The target is a DUF4352 domain-containing protein from Bacillota: MEIIQHEQQKHNILLTSDYCPNQAMINEFQTIFFTCKLQRIELCEKELKDFIVDDGARFLMLHVTIRNITNEILTMYKDDFMITFDNEGPFEAEDNFGIRNQLPDEYALKPQEEISGCLVFIISSSAKKIMLSYTEYFDDESEGKTYKLKYKIG
The starting binder is a nanobody, numbered sequentially along the chain: QVQLVESGGGLVQAGGSLRLSCAASGFTISGKRFWWYRQAPGKEREWVAAIAKRTDRSWYADSVKGRFTISRDNAKNTVYLQMNSLKPEDTAVYYCNVELTSDSGRISFYWGQGTQVTVSA

This is the structural model for those sequences.
Amino acid sequence: MEIIQHEQQKHNILLTSDYCPNQAMINEFQTIFFTCKLQRIELCEKELKDFIVDDGARFLMLHVTIRNITNEILTMYKDDFMITFDNEGPFEAEDNFGIRNQLPDEYALKPQEEISGCLVFIISSSAKKIMLSYTEYFDDESEGKTYKLKYKIG
Amino acid sequence: QVQLVESGGGLVQAGGSLRLSCAASGFTISGKRFWWYRQAPGKEREWVAAIAKRTDRSWYADSVKGRFTISRDNAKNTVYLQMNSLKPEDTAVYYCNVELTSDSGRISFYWGQGTQVTVSA
């Protein structure tokens, strides 16, 4: 997985994680409900679509593929995906910015159905490490396991 | 005018408790992301706690887990940090912070002026 620094550029490249080089194949996790595969990481300075962040922050876009591995319809919530950077966080994914492939706030997947799209986060411009995390939630709002993918970005 | 005002700091003995308040004005706190940060003398500012935009889910730095609780009261337009089992290492100026998006799409982070917490041995 390759990281591209964007300043007024719109270029996507699949990035390989250098955070844990002896585990270079770790770009996905499987919960009891779905698999999530991180396809690429994209960094955008200052502006994404019509949105601007203050100096010292930048946009982080995580392009993922999510597949429902159950035999039931699975409802997904973007707010369950969290980013931690340089020991700050976790922080929820940002609301929809109107980017065509941004994952919706809430969406349903039929059994074995797949969706690809991006989660958008705001991180410090100085961040060197990120961690994507997801915690299983059950219908009674109890929590299950937490899954983590870690990467160096600077 | 967006403003965050922290209060509730003070001097407390180790093992004691304090509740910090972050009173917001110029916007409603419902649906907004809030954080508490702290900065000890001579150290960099560190994240302490976060509360979700739409639920009461919360997250904490490892150093405060089980001792601190972030919460919100939408009716009072105030975010709180309940601090229990305080340690001298918790001595710092505590800041609340909010993320706001303007009608024009500008995403900005606003900080309060901070409130001093001092924990004596």

Every structure and every effect on binding described here is computed, read from a structure prediction model's assessment of the interface, and none is measured.

Were the binder to take on R57→G/R106→G, the predicted result would be a large loss of binding. The binder's R57, in CDR2, starts out in a salt bridge with the target's helix residue D80, and it also hydrogen-bonds to and rests against the target's Y137. The binder's R106, in CDR3, forms a salt bridge with the target's loop residue D54. Glycine has no side chain to replace either arginine. The model no longer settles on a placement it trusts, so the new contacts can't be read. The likely reason is the loss of two positive charges facing acids, though the pair doesn't show which matters more. The starting design remains the running best.

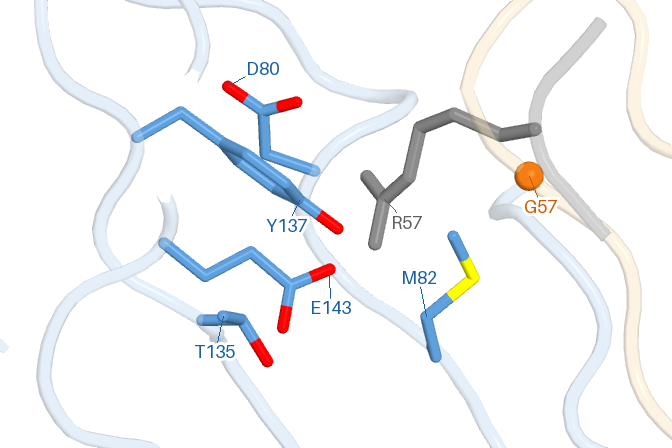
The R57→G edit in close-up, with the old side chain in gray, the new residue in orange and the target's D80, M82, T135, Y137 and E143 in blue. The close-ups each come from a single predicted structure, whose polar contacts are dashed; some don't hold up in repeat predictions, and the text doesn't count them.

Scored the I107→T/S108→Q variant; predicted verdict: strongly detrimental. Both residues sit in the binder's CDR3. I107 nestles among the target's F51, V53, F59, F97 and I122, while its backbone pairs with the backbones of the target's I52 and D54. Next to it, S108 hydrogen-bonds to the target's D54. Again the model gives no reliable placement for the variant. A plausible inference is that threonine, smaller and more polar, fills this greasy pocket poorly, but the edit at 108 may share the blame. The running best is unchanged.

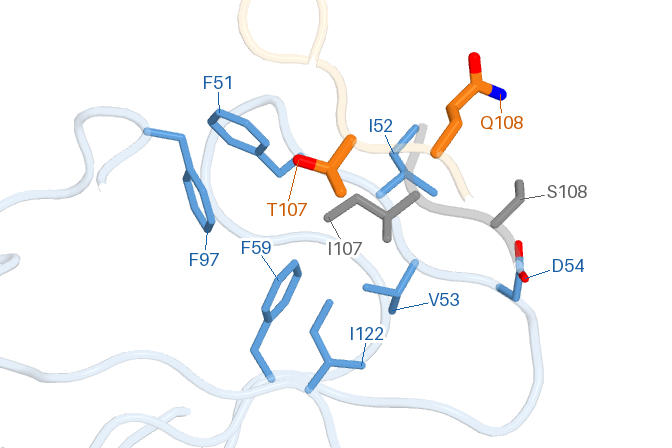
The I107→T and S108→Q edits beside the target's F51, I52, V53, D54, F59, F97 and I122.

It is R33→K/F109→L whose consequences for binding are reported here: binding roughly holds, by prediction. The binder's R33, in CDR1, reaches the target's acidic loop, with salt bridges to E92 and E94 and hydrogen bonds to the backbone of E92 and A93. K33 keeps the backbone bonds and the E94 bridge but gives up the one to E92. In CDR3, F109 lies against the target's I122, whereas L109 only skims D54. The backbone bond between the binder's I107 and the target's D54 also disappears. Lysine's retained positive charge may explain part of the tolerance. With no clear gain, the pair is not carried forward.

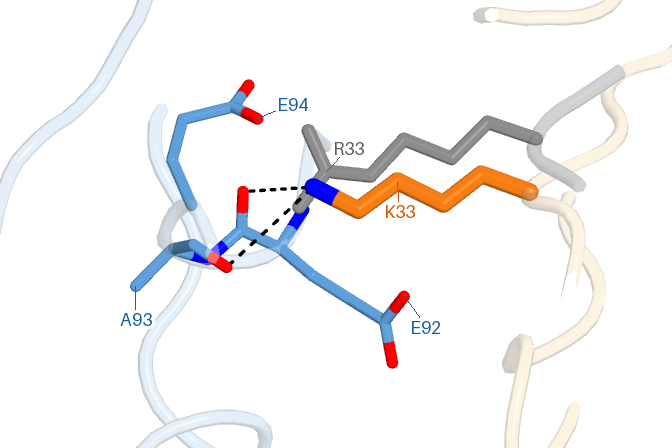
The R33→K edit near the target's E92, A93 and E94.

Checked W59→V/F109→W in silico; it looks like a binder downgrade. The binder's W59, in CDR2, lies across the target's M82, P90 and E92, and V59 reaches only M82. At the other site, W109 still rests against the target's I122, just as F109 does. The smaller surface of valine is a reasonable explanation for the predicted loss, but the two edits are never separated. The starting design stays the running best.

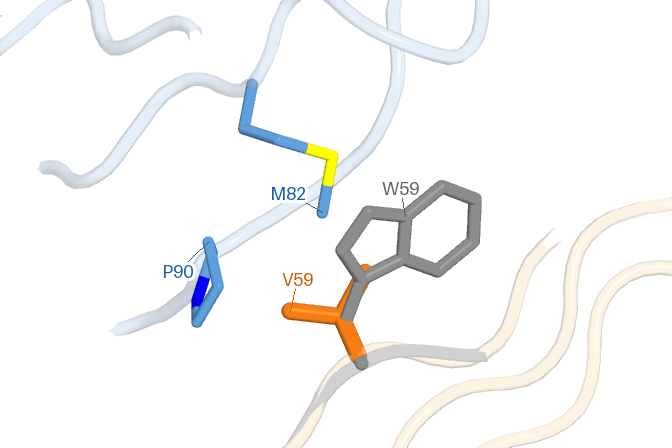
The W59→V edit near the target's M82 and P90, with the old binder laid onto the new pose.

As a result of R57→F/E99→G, predicted affinity decreases sharply. This round returns to the binder's R57, the partner of the target's D80 and Y137, and adds E99, a CDR3 residue sitting near the target's like-charged E94. Removing E99's charge might seem helpful, yet the variant has no trustworthy placement. Phenylalanine could in principle lie against an aromatic such as Y137, but it cannot form a salt bridge with D80, which may be the larger cost. The pair leaves the split uncertain, and neither edit is kept.

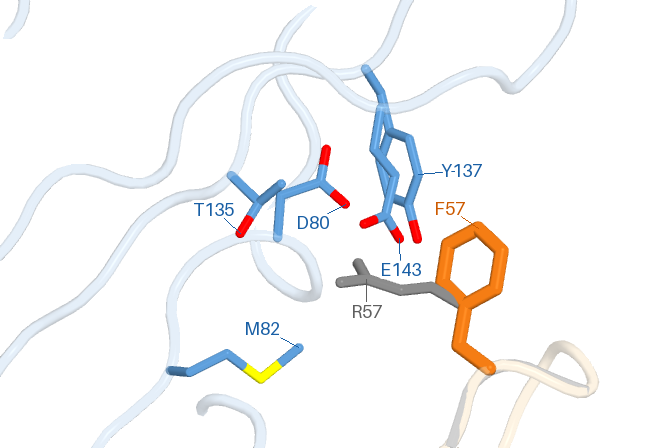
The R57→F edit with the target's D80, M82, T135, Y137 and E143, the variant laid onto the earlier design's pose.

Were the binder to take on I107→L alone, the predicted result would be a large loss of binding. This round isolates the CDR3 residue buried among the target's hydrophobic side chains. L107 still touches the target's V53, F59, F97 and I122 and keeps its backbone bond to I52, but it loses contact with F51 and the backbone bond to D54. Leucine is as greasy as isoleucine and the same size, so the likely problem is its different shape in a close-fitting pocket. I107 stays in the running best.

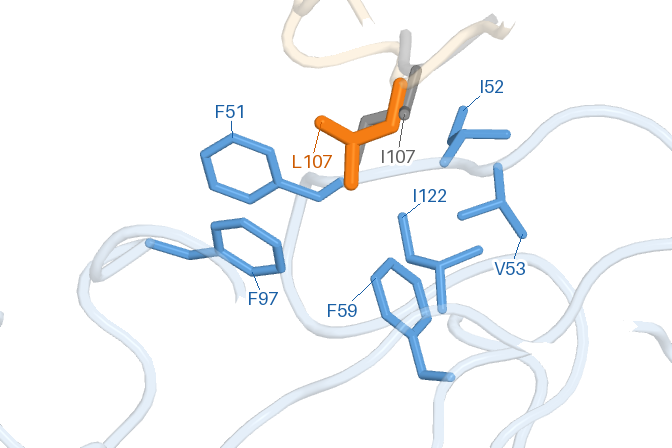
The I107→L edit among the target's F51, I52, V53, F59, F97 and I122.

Scored the R33→K/S104→A variant; predicted verdict: inconsequential. K33 in the binder's CDR1 holds its salt bridge with the target's E94 and its hydrogen bond to the backbone of E92, while losing the bridge to E92 and the bond to A93. In CDR3, S104 has only a glancing contact with the target's D50, and A104 has the same. An edit at a site with so little contact would be expected to matter little. The running best stands as before.

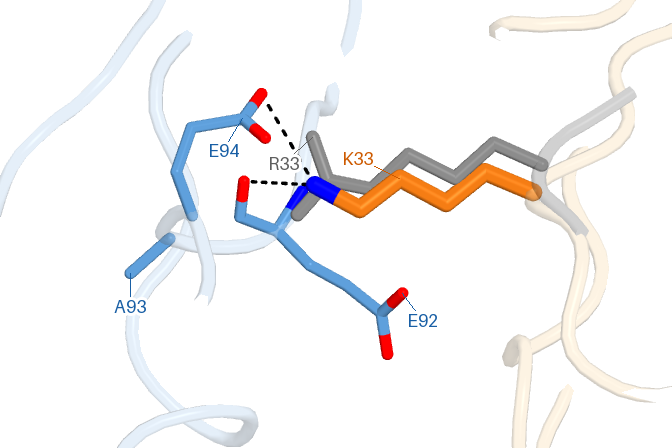
The R33→K edit, this time paired with S104→A, near the target's E92, A93 and E94.

It is R57→N/S108→L whose consequences for binding are reported here: predicted binding worsens greatly. Asparagine is polar but uncharged and shorter than arginine, so it cannot replace the CDR2 salt bridge to the target's D80. Leucine, in CDR3, cannot replace the side-chain hydrogen bond from S108 to the target's D54. Either loss could contribute, and without a dependable placement the new contacts can't decide between them. The running best keeps R57 and S108.

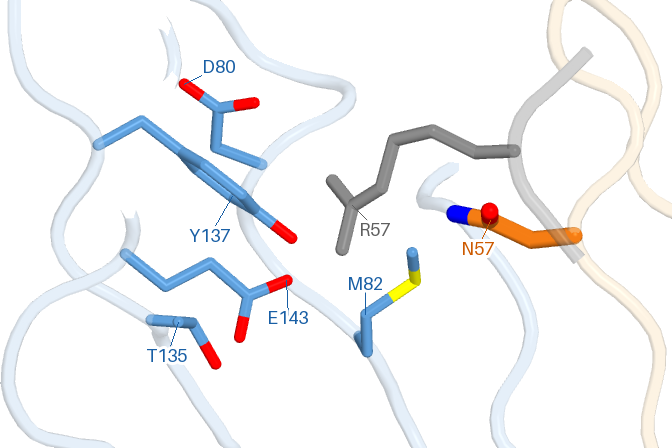
The R57→N edit near the target's D80, M82, T135, Y137 and E143.

Checked E99→K/G105→S in silico; it looks like a binder downgrade. On paper the new contacts are attractive. In the binder's CDR3, K99 turns a like-charge encounter with the target's E94 into a salt bridge, and S105 keeps the backbone bond to the target's I52 while adding contact with F51. Against that, the binder's R33 loses its contact with the side chain of E94. The listed contacts don't really explain the predicted loss, and the pair can't say which edit causes it. Neither goes forward.

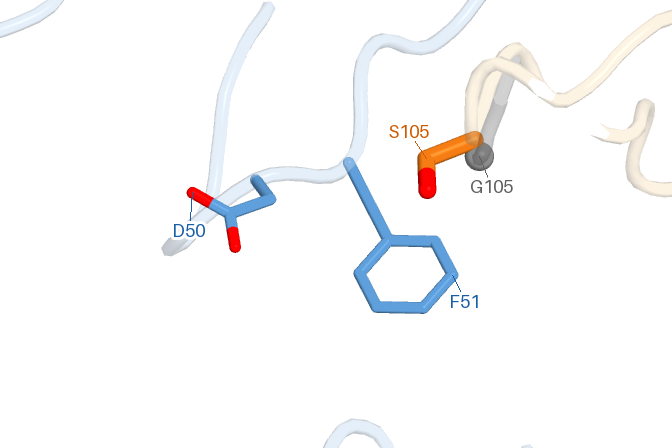
The G105→S edit beside the target's D50 and F51.

As a result of R106→E, predicted affinity decreases. Here the CDR3 position is tested on its own. R106 forms a salt bridge with the target's D54, and E106 puts a second negative charge beside that aspartate. Attraction becomes repulsion, which is the probable reason for the drop. R106 remains in the running best.

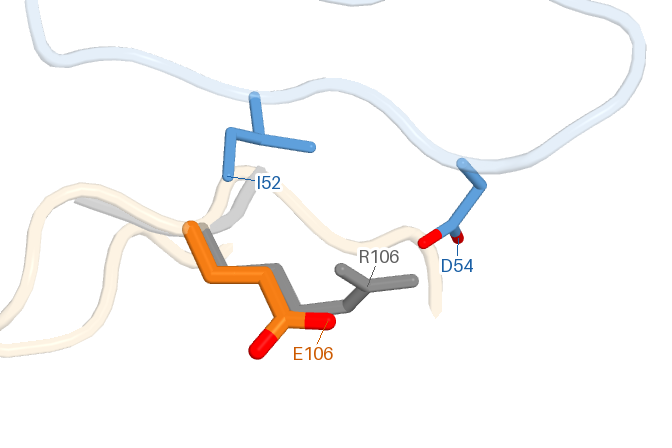
The R106→E edit near the target's I52 and D54.

Were the binder to take on R33→Q/E99→Q, the predicted result would be an improvement in binding. In CDR1, Q33 gives up both salt bridges and the backbone bonds, now only skimming the target's F91, E92 and E94. In CDR3, Q99 trades a like-charge encounter for a hydrogen bond to the target's E94. The binder's K53, in CDR2, also gains contact with E92 and a side-chain bond to the backbone of A93. These gains may offset what R33 gives up, but the contacts don't settle the matter or divide the credit. Both edits are carried forward, so the running best now has Q33 and Q99.

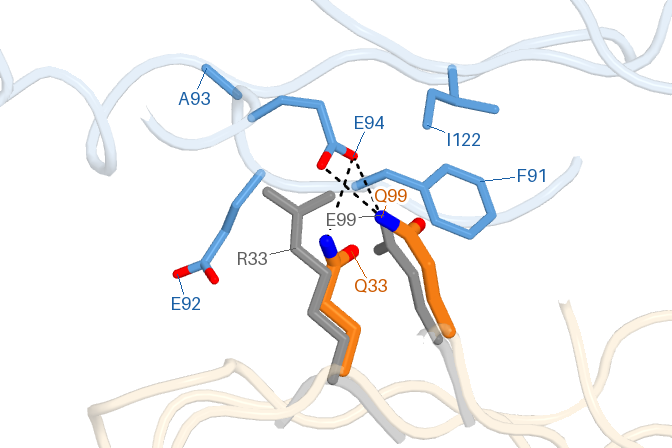
The R33→Q and E99→Q edits with the target's F91, E92, A93, E94 and I122.

Scored the R57→N/S108→V variant on this new background; predicted verdict: detrimental. N57 still touches the target's Y137 but has no salt bridge with D80. V108 only brushes D54, without the hydrogen bond S108 makes. The binder's Q33 picks up a bond to the backbone of P90, which evidently isn't enough. Loss of the charge pairing at 57 is a likely contributor, though the edit at 108 comes with it. The running best is kept.

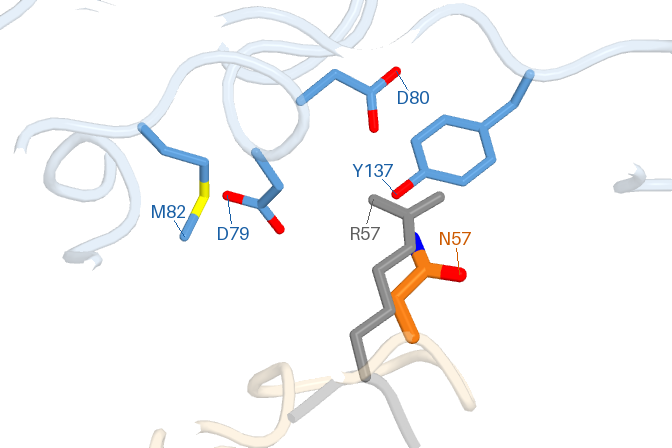
The R57→N edit, now paired with S108→V, near the target's D79, D80, M82 and Y137.

It is R54→P whose consequences for binding are reported here: predicted binding worsens greatly. The binder's R54, in CDR2, bridges the target's D79 and D95 despite lying near the positive K78. P54 makes no lasting contact with the target. Its neighbor K53 also loses its salt bridge with D79 and its contacts with E92, including a backbone bond. Proline carries no charge to offer the two aspartates, which probably accounts for much of the loss. R54 stays.

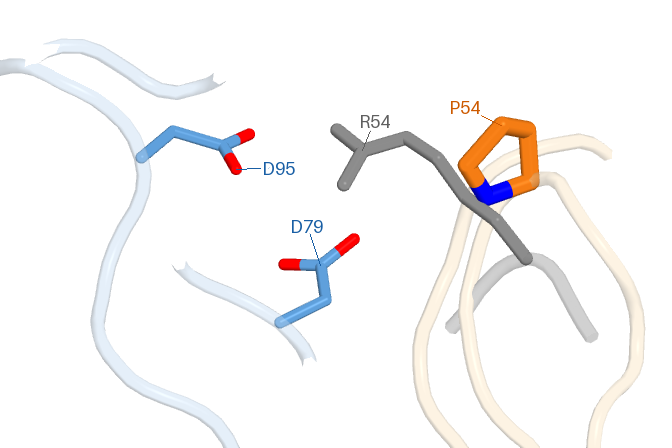
The R54→P edit near the target's D79 and D95.

Checked Q99→E/S108→Y in silico; it looks like a binder upgrade. The first edit restores the original E99, once more near the like-charged E94 of the target. The second swaps a small CDR3 side chain that bonds to the target's D54 for a large aromatic that scarcely meets it. Elsewhere, the binder's W47 gains a bond to the backbone of G89, R106 touches I52 and F109 reaches F91, while I107 loses its contact with V53 and its backbone bond to D54. The direct contacts at the edited sites don't explain the predicted gain, and the credit remains shared. The running best now has Q33, E99 and Y108.

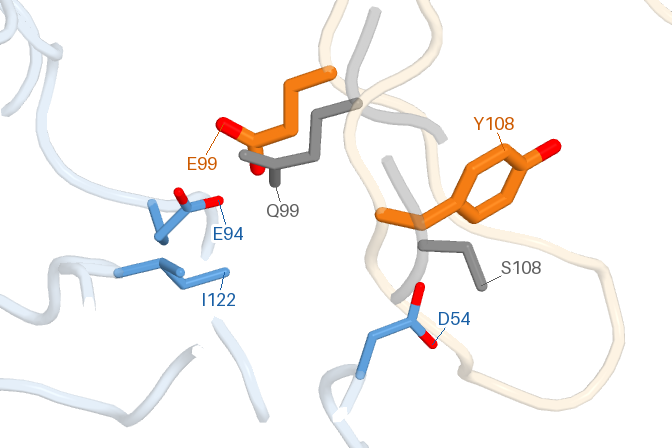
The Q99→E and S108→Y edits near the target's D54, E94 and I122.

As a result of W35→V, predicted affinity increases. In CDR1, W35 lies against the target's F91 and bonds to the backbone of P90. V35 keeps the first contact and drops the second. Around it, the binder's Q33 gains a hydrogen bond to E94, and the framework residue W47 now touches E88 and F91, though W47 loses its bond to G89 and R45 its salt bridge with E88. One inference is that a smaller side chain gives its neighbors room to settle against the target. This edit stands alone, so the predicted gain belongs to it, and V35 joins the running best.

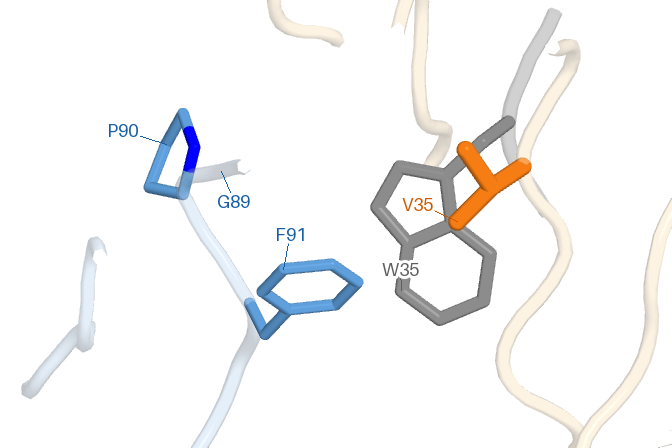
The W35→V edit near the target's G89, P90 and F91.

The overall best is this latest design, which differs from the start by R33→Q, W35→V and S108→Y and is predicted to bind far better: QVQLVESGGGLVQAGGSLRLSCAASGFTISGKQFVWYRQAPGKEREWVAAIAKRTDRSWYADSVKGRFTISRDNAKNTVYLQMNSLKPEDTAVYYCNVELTSDSGRIYFYWGQGTQVTVSA

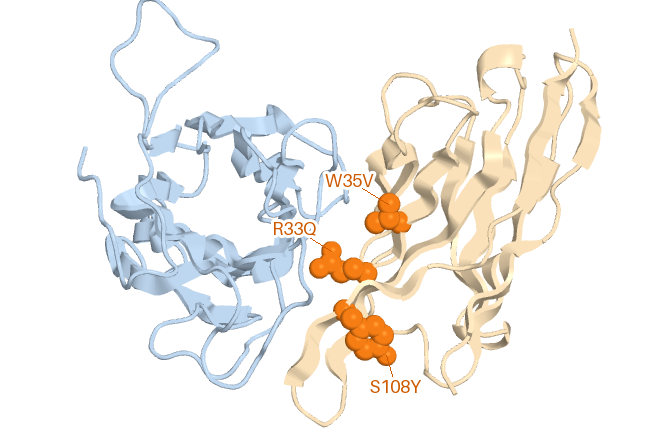
The whole final complex, with the target in pale blue, the binder in pale orange and the side chains that differ from the start as orange spheres.

What this target wants, as far as the predictions go, is a greasy anchor surrounded by well-placed positive charge. The anchor is I107, set among F51, V53, F59, F97 and I122. Even leucine costs a great deal there, so the predictions favor leaving it alone.

Around the anchor, the target presents acids. R54 faces D79 and D95, and R106 faces D54. Single edits at both support keeping a positive side chain, and avoiding proline at 54 and a negative charge at 106. R57, facing D80 and Y137, looks equally valuable, since glycine, phenylalanine and asparagine all accompany losses, but always beside a second edit. W59 probably benefits from its broad surface, with the same caution.

Positive charge is not needed everywhere. Position 33, near E92 and E94, tolerates lysine and appears in a better design as glutamine, although that gain is shared with an edit at 99. Position 99 itself remains unresolved, since both glutamine and glutamate appear in improved designs. At 35, beside F91, the predictions favor compact valine over tryptophan. At 108, tyrosine comes with a gain, while glutamine, leucine and valine come with losses, every time alongside another edit. The broader lesson is to protect the anchor and its charged partners, explore the rim, and test paired edits singly before crediting either one.